# Tuning a minibinder against RimI, mutation by mutation

The surface covered by this binder is rich in aromatic and aliphatic side chains. Several strands form its floor, with a phenylalanine-bearing loop on either side and a helix nearby. It belongs to the bacterial ribosomal protein S18 acetylase RimI. All structures and binding effects here are computational predictions, with no experimental measurements behind them.

Target sequence: MREESKRKKDIHILLADMKYIDSCIEILQNSDLGRAYFSDYEKAANMLTYAVGQENIYVALDENEKCLGFIYYMTNGVFGSYPYLHIVAVKEEYRSCGIGKQLMKFFEDNASDSSSAKYFLTVDDFNPGAKKLYENLGYKCVGELPDFYKKGINCYLMMKRRG

Starting binder, 80 residues: MPFKFFNPDNGYFFPMDDEERERLMRIAKRHIKELKNSGEAYRVLKKLYKSGNRPAFKRFIIWLVALRVLQKEEDDDDRR

Folding the sequences together gives this model.
Amino acid sequence: MREESKRKKDIHILLADMKYIDSCIEILQNSDLGRAYFSDYEKAANMLTYAVGQENIYVALDENEKCLGFIYYMTNGVFGSYPYLHIVAVKEEYRSCGIGKQLMKFFEDNASDSSSAKYFLTVDDFNPGAKKLYENLGYKCVGELPDFYKKGINCYLMMKRRG
Amino acid sequence: MPFKFFNPDNGYFFPMDDEERERLMRIAKRHIKELKNSGEAYRVLKKLYKSGNRPAFKRFIIWLVALRVLQKEEDDDDRR
Repeated sequence: MREESKRKKDIHILLADMKYIDSCIEILQNSDLGRAYFSDYEKAANMLTYAVGQENIYVALDENEKCLGFIYYMTNGVFGSYPYLHIVAVKEEYRSCGIGKQLMKFFEDNASDSSSAKYFLTVDDFNPGAKKLYENLGYKCVGELPDFYKKGINCYLMMKRRG
Repeated sequence: MPFKFFNPDNGYFFPMDDEERERLMRIAKRHIKELKNSGEAYRVLKKLYKSGNRPAFKRFIIWLVALRVLQKEEDDDDRR
């Protein structure tokens, strides 16, 4: 009854402040992305602390204000006004409960108010689950960056048009 | 003109070693060759190479790939 019996989890999403930082670090470090690039606690903590201070992180909270996931994205100054998703991460025991999709919808609804918006992200080849999530949401691979983040790992640039 | 909106000093600084810097330089140059009006892109790349800021350098490379996609879409629309 594990994955098949899980139901969509009700959450609310709000701008992160520092009280959620430890939860975000733990969630990141217990993800495939975290194991690949953020096993060093100080690296994860410094990056997320900076991002929270820049107001680039939103957290998904349950009815008890428990942090179940987060999304880190940028809207300006990086991709000439196109939204760019850096990280979406969900607490391991709550994966497949619709939290990732809800965070992605929040990103797409809030990162641009243009009807012609385009959304960009990258995903590594070792993370086919995330790539499938993005494909199911309408993202398409538009470029490849072999050996980009780490030698021997292919990285896909993905794009979605609004609408 | 598209490179005026890229700020290489905006963001978290994390240094690169020489091997990674040279690797990212080769990747960046490959993608710049495929762009129209590549001169400004090389200027920004030179600044990034000197600074050694890994996240900014990586963001720039991702931007180069995205820009090529956007230029191709613009060209296809013009043919219609």

The binder's third helix lies across the target's Y84, F120, T122, L145 and L157, between the loops carrying F79 and F148. Its first helix also meets F148, while its N-terminal loop reaches the target's N46 and Y50. Each variant is built from the running best and compared with it. Mutations always refer to the binder.

## Y to D at position 12, R to K at position 59

This variant underperforms the starting design in silico. The binder's loop residue Y12 rests against the target's N46 and Y50, and R59 in the third helix against V78. Neither replacement keeps a steady contact, and the pose shifts. Aspartate is a poor substitute for a broad ring, which may explain the drop, although lysine could share the blame.

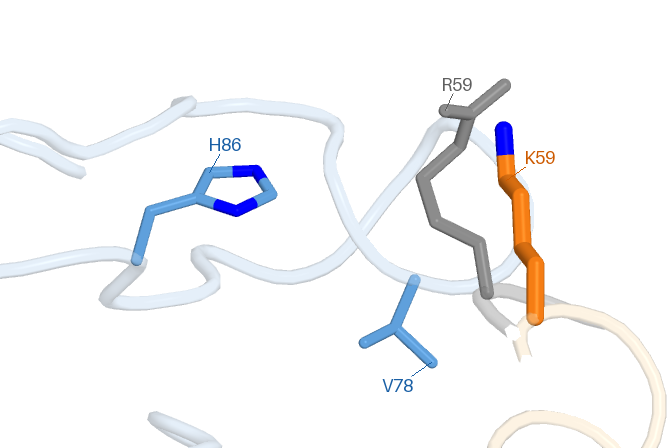
R to K at position 59 near the target's V78 and H86, with the old side chain gray, the new one orange and target residues blue. The close-ups each come from a single predicted structure, whose polar contacts are dashed; a bond that most other predictions lack is treated as absent in the text.

## H to F at position 31

The mutation is predicted to be neutral and is not kept. Both rings lie against the target's L145 from the first helix, so a more hydrophobic one apparently adds little. Contacts along the third helix rearrange without net benefit.

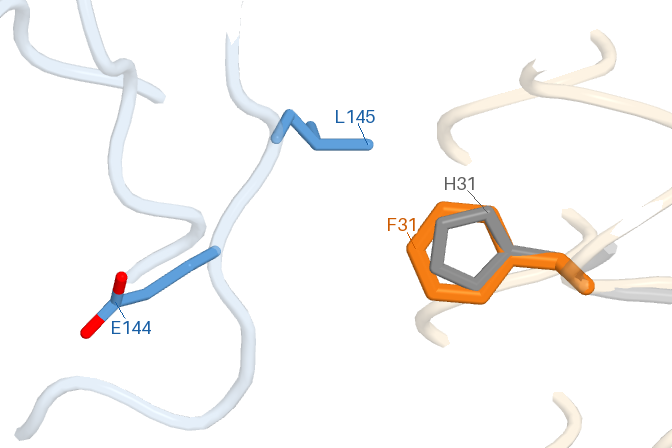
H to F at position 31, beside the target's E144 and L145.

## K to V at position 58, V to T at position 65

The modelled interaction stays about the same, so the starting design remains. Both sites lie in the third helix. Valine meets the target's F148 and Y149 as lysine does, suggesting that the positive charge is dispensable. The more polar T65 keeps the target's L157 but loses L145, while the binder's R54 gains a hydrogen bond to the backbone of Y149.

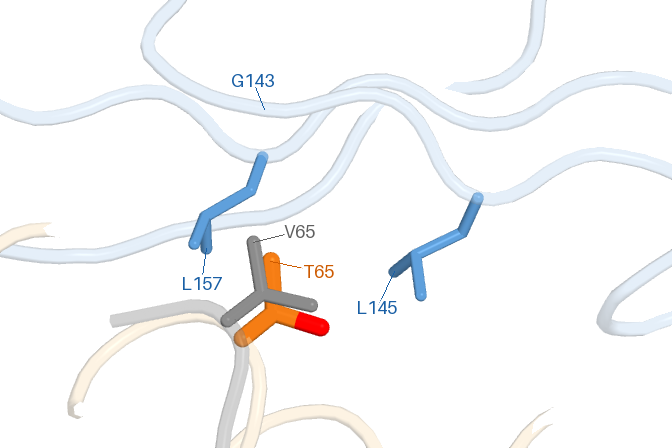
V to T at position 65, with the target's G143, L145 and L157.

## P to S at position 2, R to M at position 59

This pair comes out ahead in the prediction and becomes the running best. Position 59 trades the target's V78 for Y84, whose ring is a natural partner for flexible, uncharged methionine. In the N-terminal loop, S2 only grazes the target's F79, but its neighbours M1 and F3 now settle against it. The binder's W63 also gains a hydrogen bond to the backbone of the target's G77. Either mutation, or both, could be responsible.

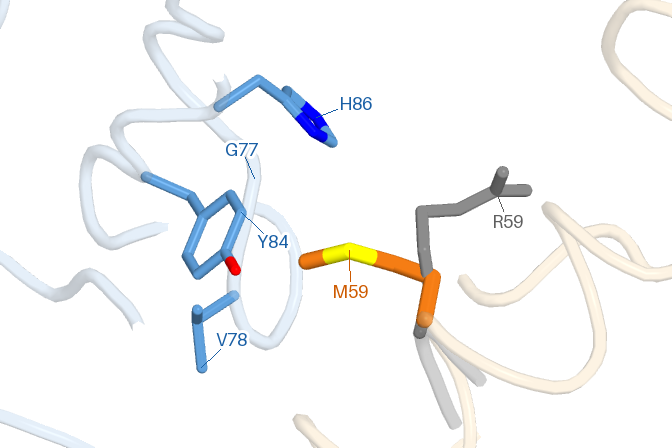
R to M at position 59, among the target's G77, V78, Y84 and H86.

## M to L at position 59

Leucine performs about as well as methionine in silico, and M59 stays. It keeps the target's Y84 and adds V78. The target's F79 swaps partners, losing the binder's M1 and F3 but gaining I62 and A66. Either nonpolar side chain seems to suit this site.

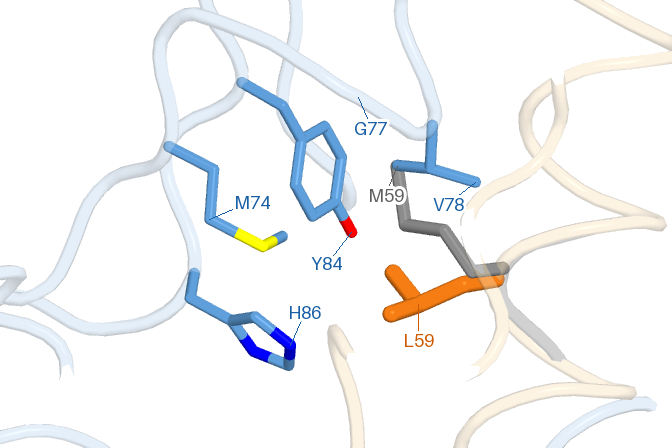
M to L at position 59, with the target's M74, G77, V78, Y84 and H86.

## S to N at position 2, L to M at position 67

The prediction shows no real change, and neither mutation is retained. Asparagine brushes the target's F79 as lightly as serine does. In the third helix, methionine takes over leucine's contact with the same ring. Both swaps preserve the general chemistry.

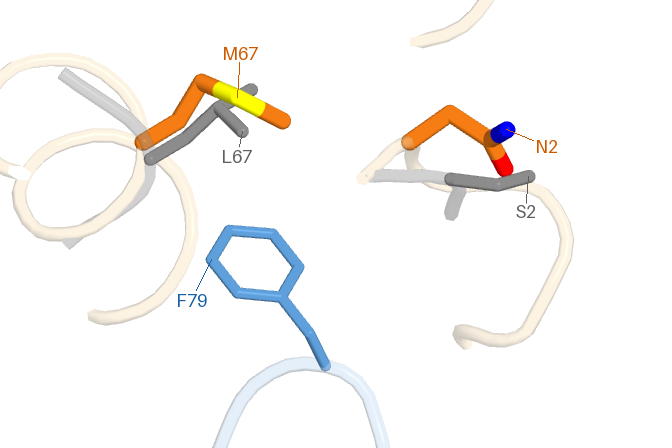
L to M at position 67 and S to N at position 2, around the target's F79.

## F to P at position 14

This variant is expected to be a weaker binder and is set aside. The binder's loop residue F14 leans on the target's K43, whose long carbon chain can pack against a ring. Proline makes no steady contact, and the binder's Y12 also loses the target's Y50. Proline's restricted backbone may disturb the loop beyond the mutated site.

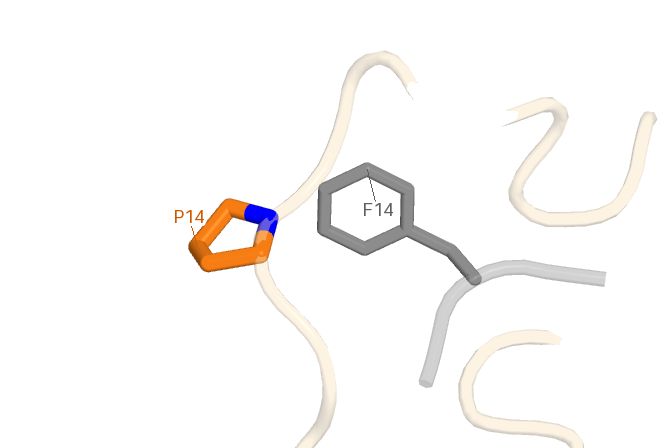
F to P at position 14, with the old binder overlaid on the new pose and no target residue close enough to draw.

## R to F at position 54, I to N at position 62

The variant falls far behind in the prediction and is dropped. No reliable pose emerges, so only the old contacts can guide us. In the third helix, R54 sits near the like-charged K43 of the target, while I62 nestles among its Y84, T122 and F148. A polar amide in that largely hydrophobic spot is a plausible cause, but neither mutation is tested alone.

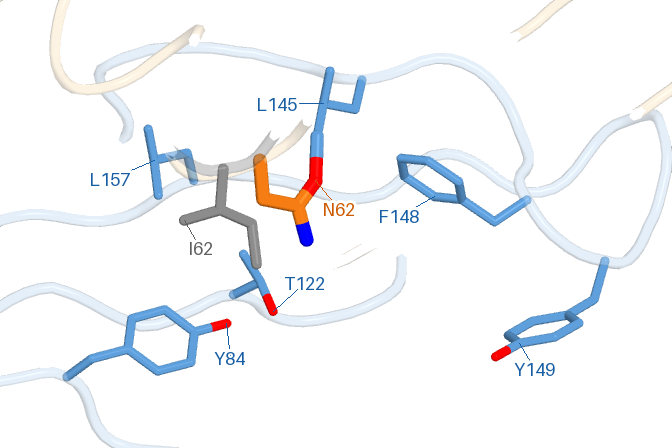
I to N at position 62, with the target's Y84, T122, L145, F148, Y149 and L157.

## W to F at position 63, A to R at position 66

Together these third-helix mutations are predicted to be deleterious, and the running best stands. F63 still covers the target's V78 and F79 but lacks the ring NH needed to bond with the G77 backbone. Where alanine rests on the target's F120, arginine also reaches F79, Y84 and L157 and hydrogen-bonds to the Y82 backbone. Meanwhile, the binder's I62 loses T122 and its V69 loses M159. The new contacts may not repay the lost ones, or the cost of placing a charge among hydrophobic residues.

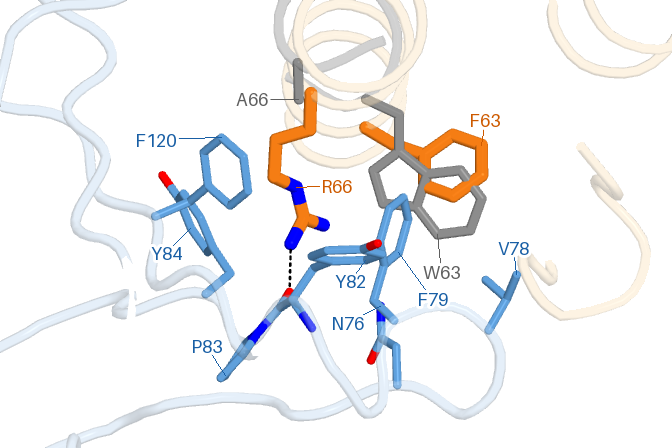
A to R at position 66 and W to F at position 63, near the target's V78, F79, Y82, Y84 and F120.

## E to Y at position 73

Predicted binding is essentially unchanged, so glutamate stays. Late in the third helix, E73 forms salt bridges with the target's K118 and R161. Tyrosine instead lies against those side chains and M159, apparently exchanging charge pairing for packing of similar value.

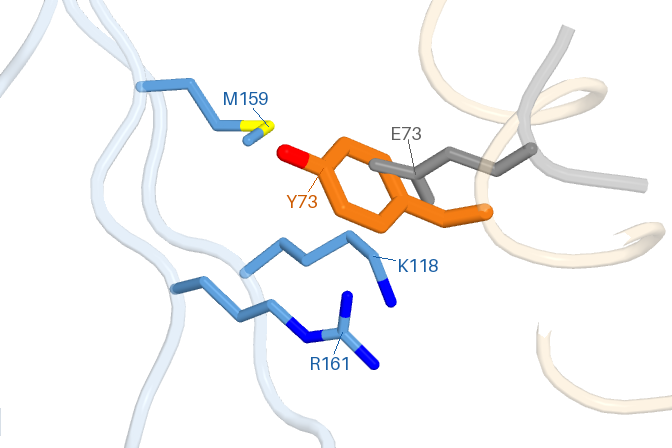
E to Y at position 73, facing the target's K118, M159 and R161.

## M to Q at position 1, A to G at position 66

The modelled interaction gets weaker, and the pair is discarded. Polar glutamine gives up the N-terminal methionine's hold on the target's F79. Glycine removes the methyl group resting on the target's F120, leaving only glancing contacts, and may also loosen the third helix. Both losses could contribute.

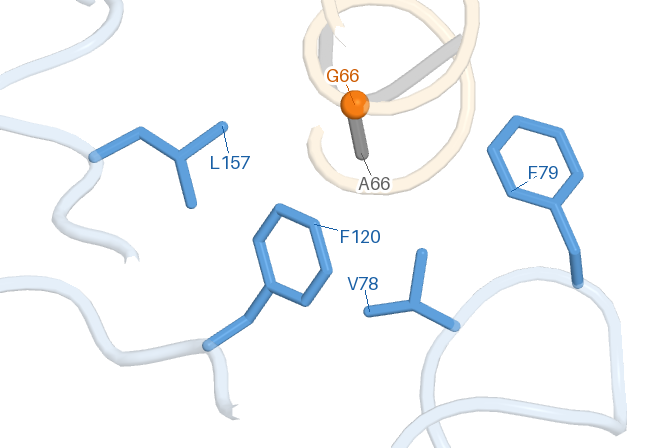
A to G at position 66, with the target's V78, F79, F120 and L157.

## G to Y at position 11

This mutation outperforms the running best in silico and is carried forward. Glycine in the binder's loop hardly reaches the target's Y50, whereas tyrosine extends to M74 and H86. The binder also gains a backbone hydrogen bond from D9 to the target's Y50 and a salt bridge from E19 to K151. The ring probably helps by covering surface that glycine leaves unused.

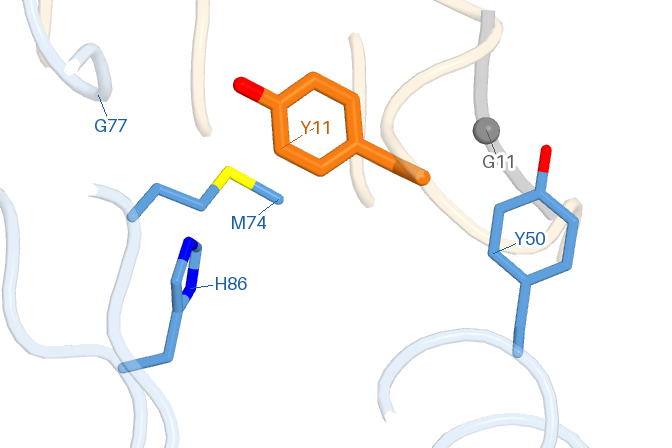
G to Y at position 11, with the target's Y50, M74, G77 and H86.

## K to E at position 58, L to Y at position 67

The variant is expected to be a stronger binder and becomes the running best. Both third-helix positions keep their target partners: F148 and Y149 for position 58, F79 for position 67. The binder's R54 gains a hydrogen bond to the target's Y149 backbone, while its Y12 loses one to N46 and its E19 loses the salt bridge. These contacts do not clearly explain the gain, and neither mutation can be credited alone.

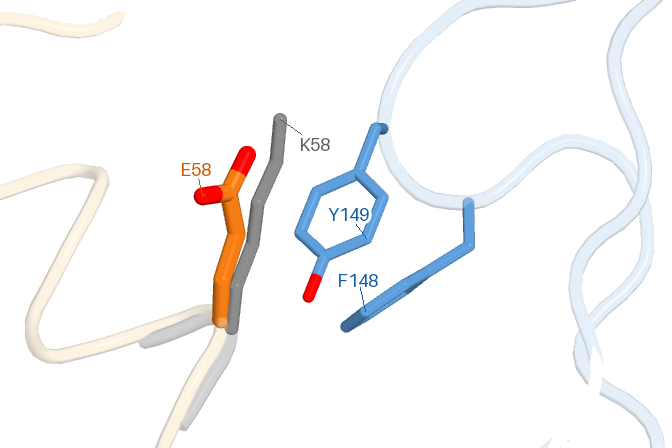
K to E at position 58, against the target's F148 and Y149.

## Y to M at position 12, L to V at position 48

This pair is predicted to be neutral and is not adopted. Methionine preserves tyrosine's packing with the target's N46, M47 and Y50, although the binder's neighbouring D9, N10 and Y11 lose some contacts. Position 48, in the second helix, has no steady target partner before or after.

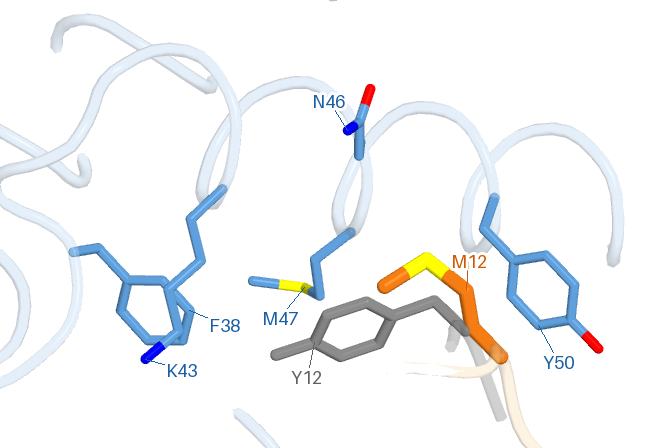
Y to M at position 12, with the target's F38, K43, N46, M47 and Y50.

## Y to M at position 12, D to A at position 77

The variant comes out level in the prediction, leaving the running best in place. M12 again meets the target's N46, M47 and Y50, while position 77, at the end of the third helix, makes no lasting contact with either side chain. Set beside the aspartate variant, this suggests that position 12 needs nonpolar bulk more than a ring.

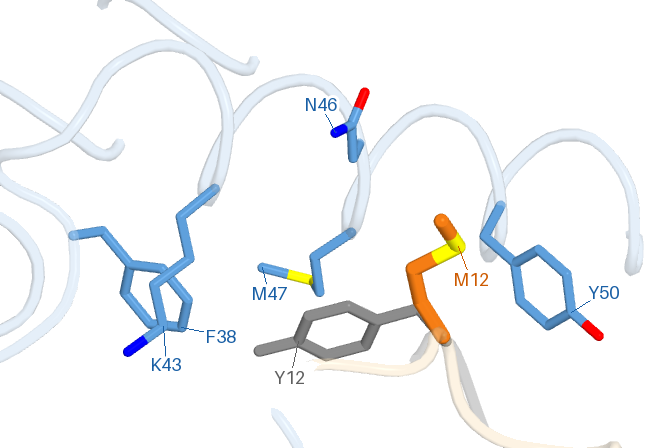
Y to M at position 12, near the target's N46, M47 and Y50.

## E to Q at position 19, L to Y at position 24

These first-helix mutations leave the modelled interaction much as it is and are not kept. Glutamine loses only a faint touch on the target's K151. Tyrosine replaces leucine's packing on the target's F148 with a hydrogen bond to its backbone, and the binder's I27 loses that residue too. The exchange appears roughly even.

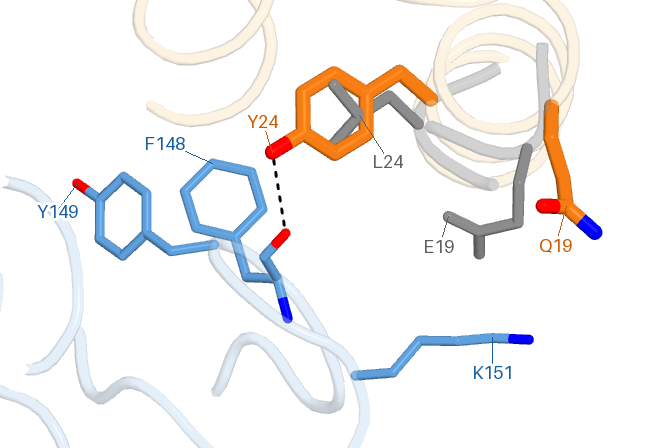
L to Y at position 24 and E to Q at position 19, by the target's F148, Y149 and K151.

## The resulting design

The best design carries P to S at position 2, G to Y at 11, K to E at 58, R to M at 59 and L to Y at 67. It comes out far ahead of the start in the prediction, with a confidently modelled interface.

Final sequence: MSFKFFNPDNYYFFPMDDEERERLMRIAKRHIKELKNSGEAYRVLKKLYKSGNRPAFEMFIIWLVAYRVLQKEEDDDDRR

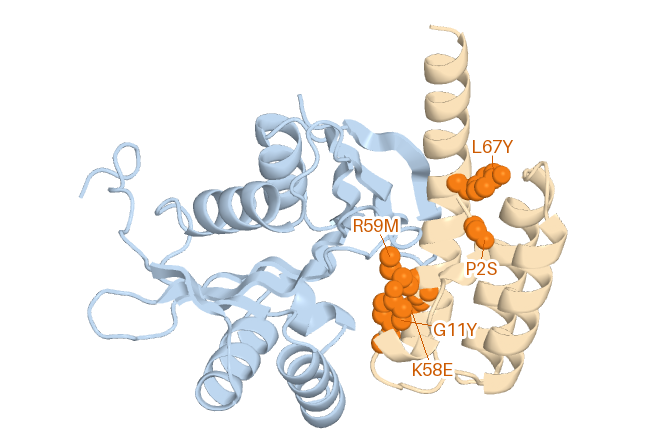
The final complex, with the target pale blue, the binder pale orange and side chains that differ from the start as orange spheres.

## What this target wants

The predictions favor a largely hydrophobic face on the binder's third helix: methionine or leucine at 59 against the target's Y84, isoleucine at 62 among Y84, T122 and F148, and small alanine at 66 on F120. The binder's W63 adds a backbone hydrogen bond and joins Y67 and the N-terminus around the target's F79. In the binder's loop, they favor tyrosine at 11 against the target's M74 and H86, tyrosine or methionine at 12 against Y50, and phenylalanine at 14 against K43.

There is more freedom at binder position 31, at 58, which needs no positive charge, and at 73, where glutamate and tyrosine both serve. The predictions argue against proline at 14. More tentatively, since these mutations come in pairs, they disfavor aspartate at 12, asparagine at 62, glycine or arginine at 66, and giving up M1 or W63.